# Designing a nanobody against a putative transcriptional regulator

The target is a putative transcriptional regulator from Pseudomonadota: MTTSLTIQQAAAKTGLSVHTLRYYEKIGLLDPIARQDNTHRLFREEDLTWIGFLLKLRSTGLPIRDMLRYAELRRAGNTAQSVSARKALLQQHARTVEETIAELQSNLAVLHMKVNMYEDLEAALPAVVVTHQQSIEDASNEHSNDSNKRNNSTRKTGNASRHPQTRR

The starting nanobody, numbered sequentially rather than by an antibody scheme: QVQLVETGGGLVQPGGSLKLSCAASGSILSFDALGWYRQAPGKQRELVATMFFFGFTDSEDSVKGRFTISRDNAKNTVYLQMNSLKPEDTAVYYCNAVADGGRGLEYWGQGTQVTVSS

Computed backbone of the complex, before any changes:
Amino acid sequence: MTTSLTIQQAAAKTGLSVHTLRYYEKIGLLDPIARQDNTHRLFREEDLTWIGFLLKLRSTGLPIRDMLRYAELRRAGNTAQSVSARKALLQQHARTVEETIAELQSNLAVLHMKVNMYEDLEAALPAVVVTHQQSIEDASNEHSNDSNKRNNSTRKTGNASRHPQTRR
Amino acid sequence: QVQLVETGGGLVQPGGSLKLSCAASGSILSFDALGWYRQAPGKQRELVATMFFFGFTDSEDSVKGRFTISRDNAKNTVYLQMNSLKPEDTAVYYCNAVADGGRGLEYWGQGTQVTVSS
């Protein structure tokens, strides 16, 4: 069995753009992708397996700079130093993610409380709405000269005309 | 520490079907690739089907159209649906999972026997 995808197929299957795959190769996040006959990139099983790993790291919010550091350490092979450094990088990221989860949980509790306060406010609202209506009504009896409310004249109006004007 | 356990093997007549299951002791989303291999008596172990993290699958030419790899992430289980079975499909089938981006960390199940015989 020989898995072999063009860059367009790899983009479609991974959910990445062709531009992103080229960029990942350019910055060294991917190892150089083999080419068939010096023309088309040909993504093989090992490339797709590695992309899967990168997508998991990206989905956890690992910054591109740390993903590059991980890729460099991976290329150094499975020496004790490299394996230990890769583990430490993931451990530190896990701690950062745990801190973010705690903050989001605290923020969620605040949001729930705020929603509850607005439910109380909704239950109490009717008197406030009536007050605003009365204020608007007073202003509209004037029919400001602002524009569209050229008060119909009325006089001839009568009234005039106001048929209008008032109208209508 | 990660364990893979295959089930669903057995004896079946030619043209029959079996569905193999591979239960993982942890989240299968932690793996970069999942696969089924088989080994017939006196032969080398060969890859049958693979599934990459992002859902793309591929399979050996001799089983294309007959075997389908799939997964259930909630049950941490990988499946191999085998249809139109032939005597040459007789083998021990192994589940495999790849970690660390394919650089030497992988896990194997104990295998399950599939026998296709008239």

All structures and effects described here are computed, and none comes from experiment.

## CDR2 and its neighbours

Binder F52 rests against target T3, E45 and L48, and binder F54 against target K13, T14, L48, G52 and L55. Do F52Y and F54A together weaken the predicted interaction?

Yes, greatly, and the variant has no reliable pose. Losing a broadly engaged ring at 54 may matter, but the mutations are not separated here.

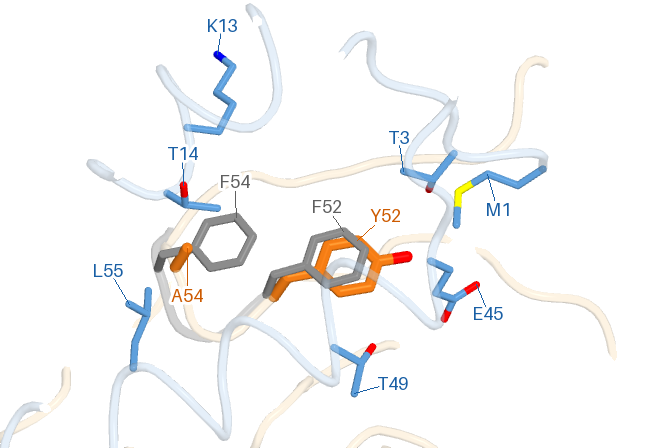
F52Y and F54A laid onto the earlier pose near target K13, T14, E45 and L55, with old side chains gray, new ones orange and target residues blue. The close-ups each come from a single predicted structure, whose polar contacts are dashed; the text goes by what most predictions agree on, which may be fewer bonds.

Would you keep or drop F52Y alone, which adds a hydroxyl to the ring beside target T3, E45 and L48?

Drop it; predicted binding suffers. The tyrosine hydrogen-bonds to target T3, but binder D32 loses target T49 and binder F53 loses target L55. Accommodating the hydroxyl may disturb nearby packing.

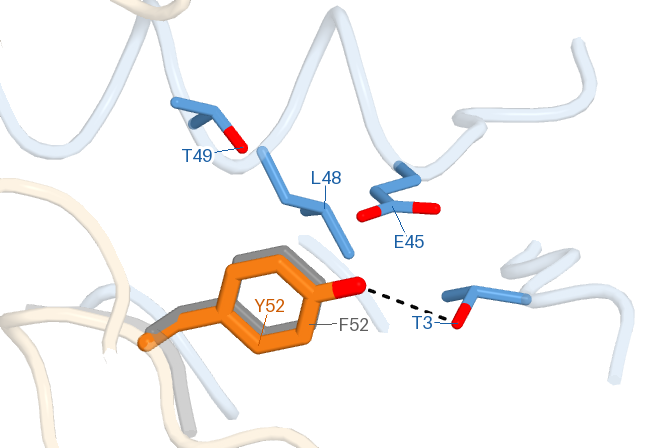
F52Y with target T3, E45, L48 and T49.

Binder F53 lies against target G52, L55 and K56, binder D58 touches target M1 and hydrogen-bonds to T3, and binder V98 grazes target T49. Gain, loss or no change from F53L, D58N and V98R?

A predicted gain, and this becomes the working design. The pose shifts, with binder N58 and Y37 hydrogen-bonding to target E45, while binder D32 gives up its salt bridge to target K56. L53 meets target G52 and F53, and R98 lightly touches target E46 and T49. Removing an acid and adding a base plausibly suits this acidic patch, though no single mutation can be credited.

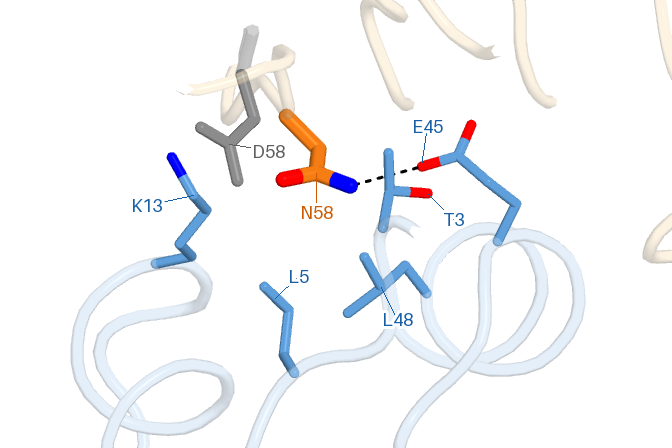
D58N with the old binder laid onto the new pose, near target T3, L5, K13, E45 and L48.

Binder D32 brushes target T49 and F53, binder L53 meets target G52 and F53, and binder F56 covers target K13, T14, L48 and G52. How would you categorise D32I with L53M and F56L?

Strongly affinity-reducing in the prediction, with no dependable pose. Leucine may be a poor substitute for the flat ring at 56, but any of these mutations could contribute.

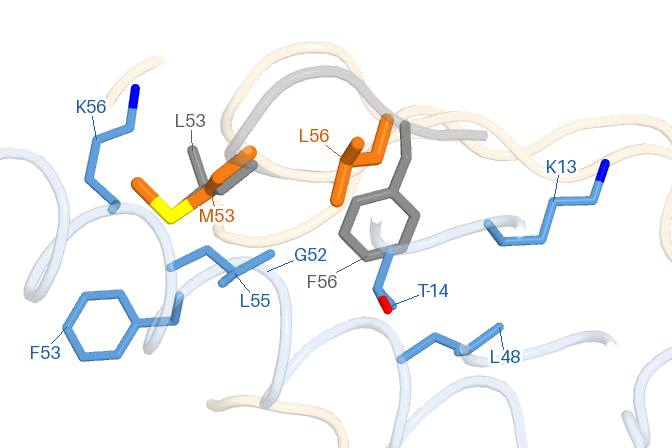
L53M and F56L near target K13, T14, L48, G52 and F53.

## The CDR1 and CDR2 face, and the base of CDR3

Binder A33 sets its methyl group against target T49. Does A33N weaken the predicted interaction?

Yes, sharply. The asparagine hydrogen-bonds to target E45 and T49, yet binder T50 and L47 lose their hold on E45. The larger side chain probably crowds out existing partners, so its new bonds come at a cost.

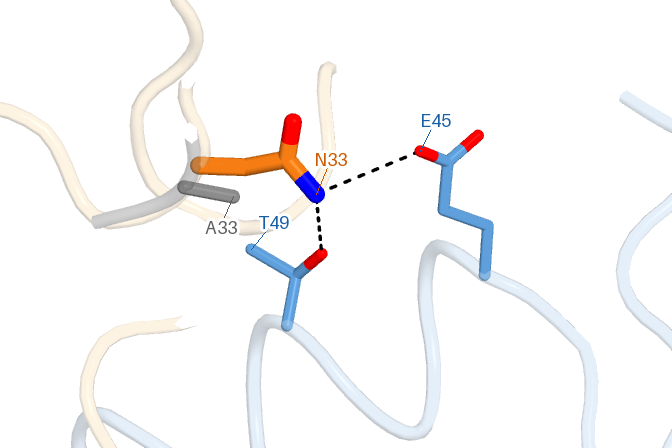
A33N with target E45 and T49.

Would you keep or drop F56N, which replaces the binder ring spanning target K13, T14, L48 and G52?

Drop it; predicted binding suffers badly, and the model cannot place the binder with confidence. A small amide probably cannot cover the leucine and the hydrocarbon stem of the lysine as an aromatic ring does.

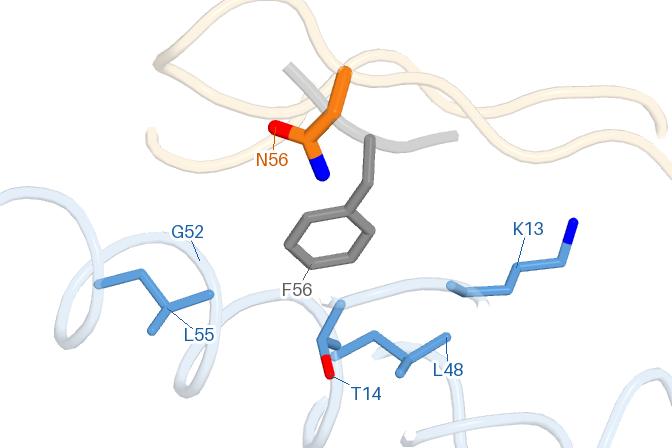
F56N laid onto the earlier pose near target K13, T14, L48, G52 and L55.

Binder T57 makes a backbone hydrogen bond with target K13, and binder G101 skims target E46, T49, W50 and R74. Gain, loss or no change from T57S with G101Y?

A large predicted loss, with no settled pose. Tyrosine may be too bulky where glycine lets CDR3 approach the target, although the serine's part is unknown.

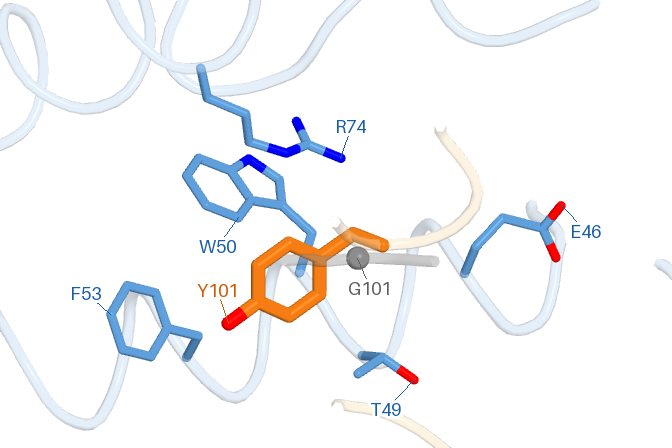
G101Y near target E46, T49, W50, F53 and R74.

Binder A33 touches target T49, and binder F56 lies across target K13, T14, L48 and G52. Is A33Q with F56M predicted to enhance affinity, reduce it or leave it alone?

It reduces predicted affinity severely, and no trustworthy pose emerges. Enlarging 33 and removing the ring at 56 each fared badly before, so both are suspects.

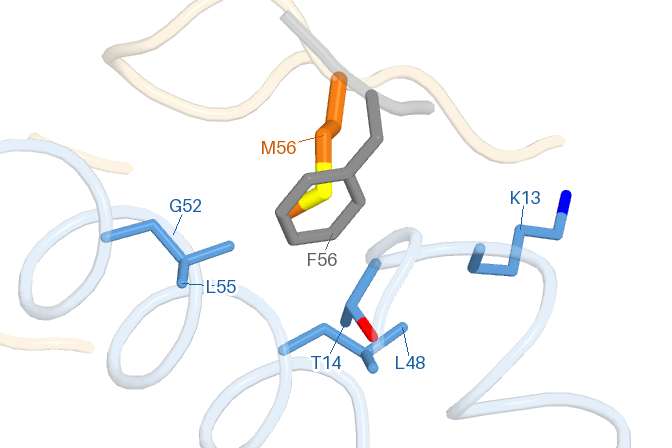
F56M near target K13, T14, L48, G52 and L55.

Binder T50 and N58 hydrogen-bond to target E45, with N58 also touching target L5, K13 and L48, while binder D32 is in faint contact with target T49 and F53. Do D32V, T50Y and N58T weaken the predicted interaction?

Yes, heavily, leaving the pose uncertain. Changing both of these partners of E45 may dismantle the polar network around it.

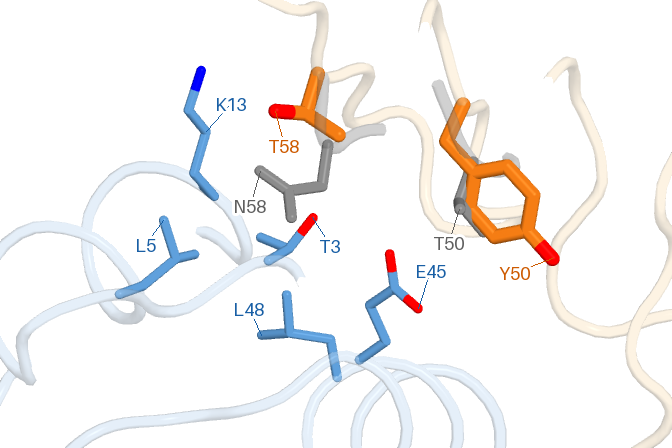
T50Y and N58T near target T3, L5, K13, E45 and L48.

Binder L53 touches target G52 and F53, binder F54 now touches target L55 and S59, and binder N58 bonds to target E45. Would you keep or drop L53F with F54T and N58D?

Drop it; predicted binding falls steeply, without a credible pose. Restoring the original residues at 53 and 58 may return an acid to the vicinity of E45, and the ring at 54 disappears too.

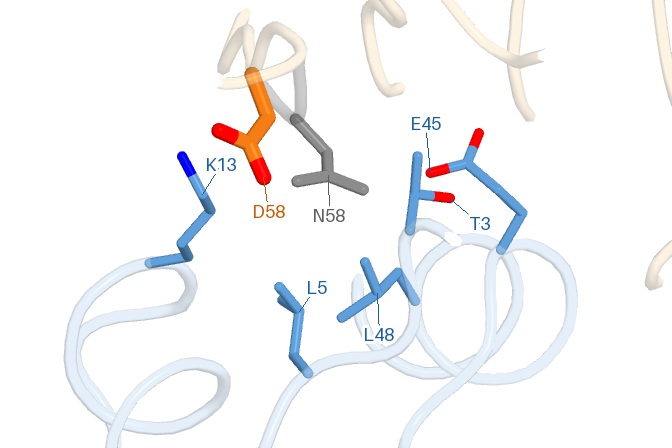
N58D laid onto the earlier pose near target T3, L5, K13, E45 and L48.

## The CDR2 strand and its aromatic rings

Binder T57 reaches target K13 through a backbone hydrogen bond. Gain, loss or no change from T57V?

A predicted gain, and it joins the working design. The valine makes no lasting target contact, but binder F54 moves onto target K13 and T14, binder F56 leaves target T14 and L48, and binder T50 settles against target E45. The benefit seems indirect, perhaps because swapping a hydroxyl for a methyl changes how CDR2 sits.

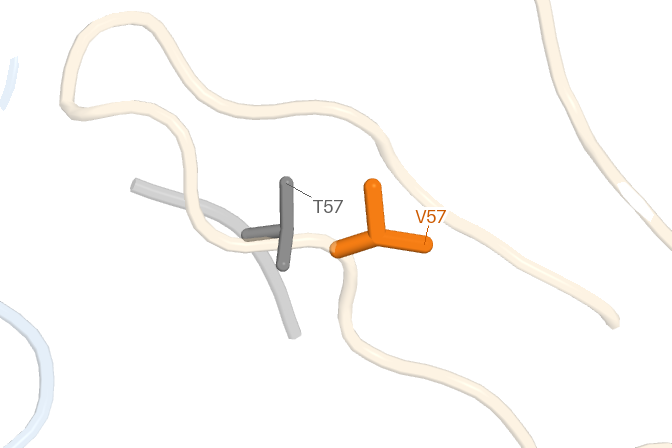
T57V, with no target residue close enough to be drawn.

Binder F52 now lies against target E45, L48 and T49, and binder F54 against target K13, T14, L48, G52 and L55. How would you categorise F52Y with F54A in this setting?

Roughly affinity-neutral in the prediction, so the working design stands. The pose shifts, and Y52 hydrogen-bonds to target E45 as binder Y37 and T50 let go of it. A54 retains target G52 and L55, while binder F56 takes over target T14 and L48. That compensation may explain why a pair so costly in the starting design is tolerated here.

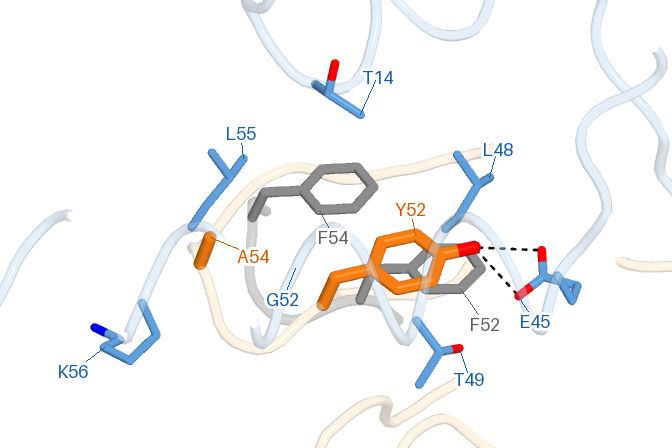
F52Y and F54A with target T14, E45, L48, T49, G52 and L55.

Does F52Y by itself, at the same ring beside target E45, L48 and T49, weaken the predicted interaction?

Yes, by a wide margin. The tyrosine keeps target L48 and T49 but loses E45, as do the packing of binder T50 and the hydrogen bond of binder N58. Perhaps the hydroxyl fits only when the pose can adjust, as it does with A54 in this background.

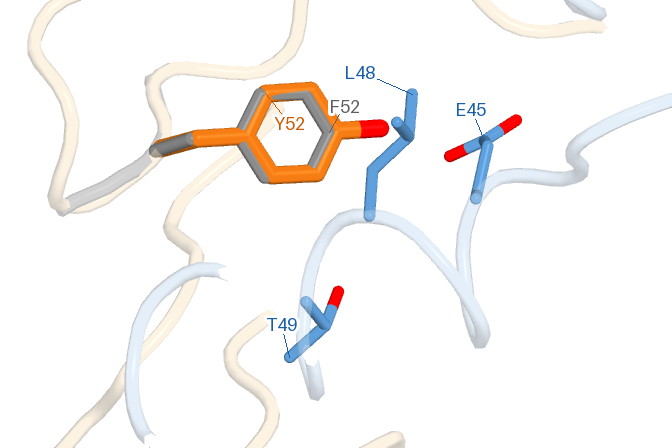
F52Y with target E45, L48 and T49.

## CDR3

Binder R98 now forms a salt bridge with target E45 and a hydrogen bond with T49. Binder D100 hydrogen-bonds to target Y70 and the R74 site through a backbone contact, and pairs with target R86. Would you keep or drop R98P with D100N?

Drop it; predicted binding is far poorer, and the pose is unresolved. Both mutations remove a charge that complements the target, and proline may also distort the loop.

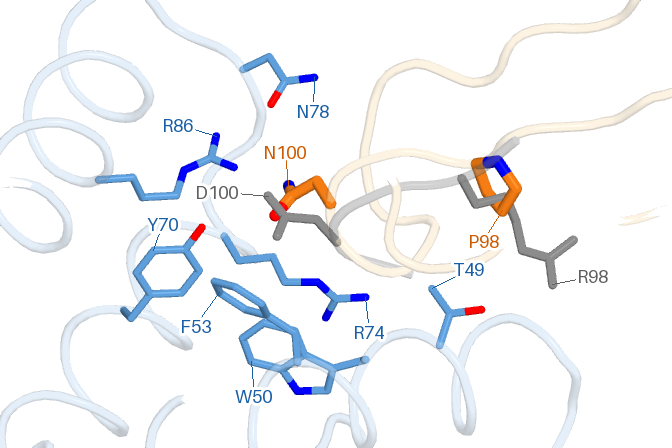
R98P and D100N laid onto the earlier pose near target T49, Y70, R74 and R86.

Binder R98 and D100 pair with target E45 and R86 respectively, and binder L105 just reaches target N78. Gain, loss or no change from R98K, D100N and L105S?

A large predicted loss, again without a convincing pose. Keeping a positive charge at 98 does not suffice here. Lysine may lack arginine's hydrogen-bonding geometry, or the shared D100N may be responsible; neither is tested alone.

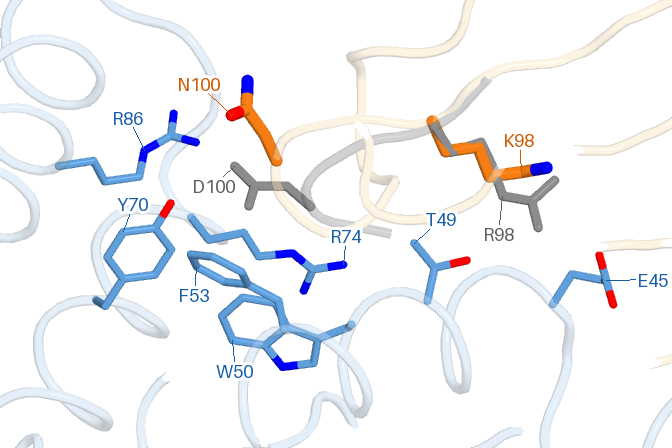
R98K and D100N laid onto the earlier pose near target E45, T49, Y70, R74 and R86.

## Around target E45, T49 and G52

Binder N58 touches target T3 and hydrogen-bonds to target E45. How would you categorise N58D alone?

Strongly affinity-reducing, by prediction. The aspartate loses the bond and only grazes T3, and binder T50 no longer nestles against E45. Since the shapes are so similar, the likely cause is replacing a hydrogen-bond donor with a charge that repels the glutamate.

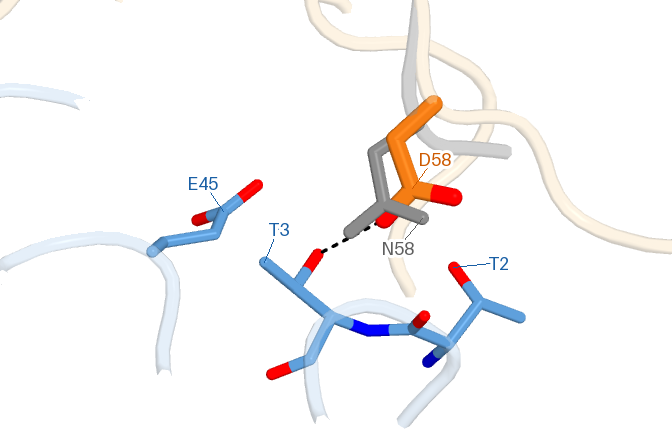
N58D with target T2, T3 and E45.

Binder A33 still sits against target T49. Does A33G weaken the predicted interaction?

No, it is essentially unaffected, and the working design keeps alanine. Glycine hardly reaches T49, and binder Y37 and R98 lose their bonds to target E45. The contacts do not explain the unchanged outcome, but this position seems to tolerate shrinking better than growing.

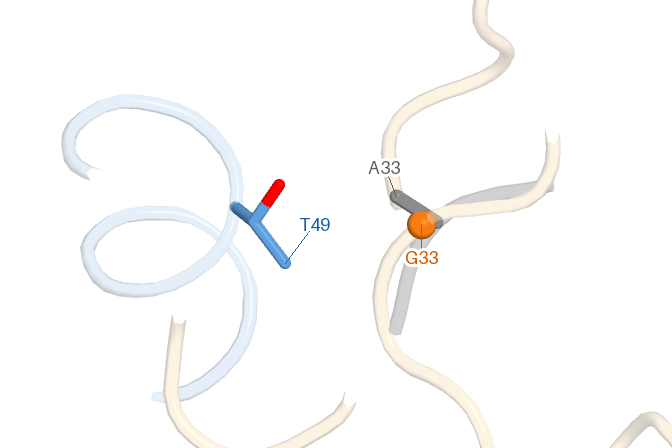
A33G with target T49.

Binder L53 lies against target G52 and K56, and binder F56 now touches only target K13. Would you keep or drop L53N with F56W?

Keep it; predicted binding improves, making this the working design. N53 retains both contacts and adds a hydrogen bond to the backbone of target G52, while W56 extends to target L5. An amide plausibly suits the exposed backbone at a glycine, and the larger ring offers more nonpolar surface, but their separate shares are unknown.

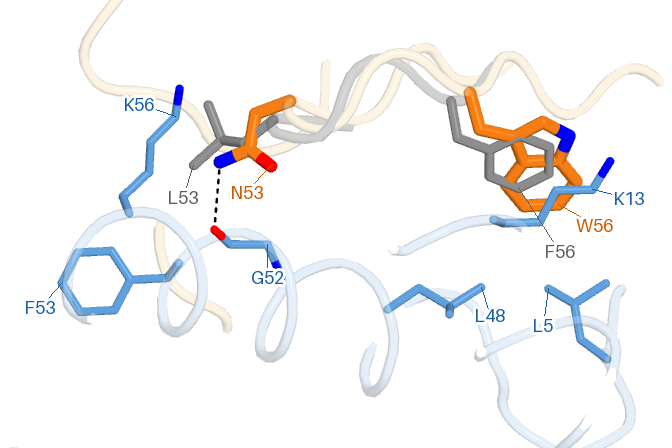
L53N and F56W with target L5, K13, L48, G52, F53 and K56.

## The whole interface

This last variant is the best overall. It carries F53N, F56W, T57V, D58N and V98R relative to the start, and is predicted to bind far better, with a confidently modelled interface.

Its sequence is: QVQLVETGGGLVQPGGSLKLSCAASGSILSFDALGWYRQAPGKQRELVATMFNFGWVNSEDSVKGRFTISRDNAKNTVYLQMNSLKPEDTAVYYCNARADGGRGLEYWGQGTQVTVSS

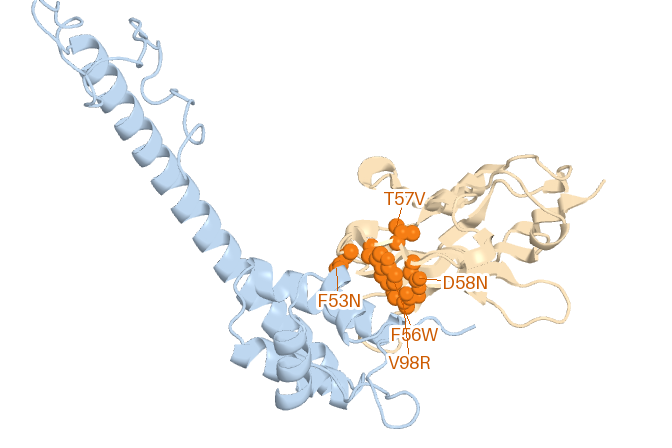
The final complex, with the target pale blue, the binder pale orange and side chains that differ from the start as orange spheres.

What does this target want from a binder?

The predictions favor surrounding target E45 with hydrogen-bond donors and positive charge, supplied by binder Y37, T50, N58 and R98. Beside them, they favor aromatic cover for the surface formed by target L5, K13, T14, L48, G52 and L55. That means phenylalanine at binder 52, a large ring at 56, and usually phenylalanine at 54, although alanine there is tolerated in one rearranged variant. Valine at 57 seems to help position this segment, and asparagine at 53 reaches the backbone of target G52.

In CDR3, the predictions favor retaining binder D100 near target Y70 and R86, and the final model pairs binder R103 with target D31 and E46. Binder 33, facing target T49, does best small.

They disfavor an acid at binder 58, a larger amide at 33, tyrosine alone at 52, and the non-aromatic replacements tried at 56. Bulk at 50 or 101 is also suspect, though tested only in combinations. A new hydrogen bond is no assurance of better predicted binding when it displaces contacts already in place.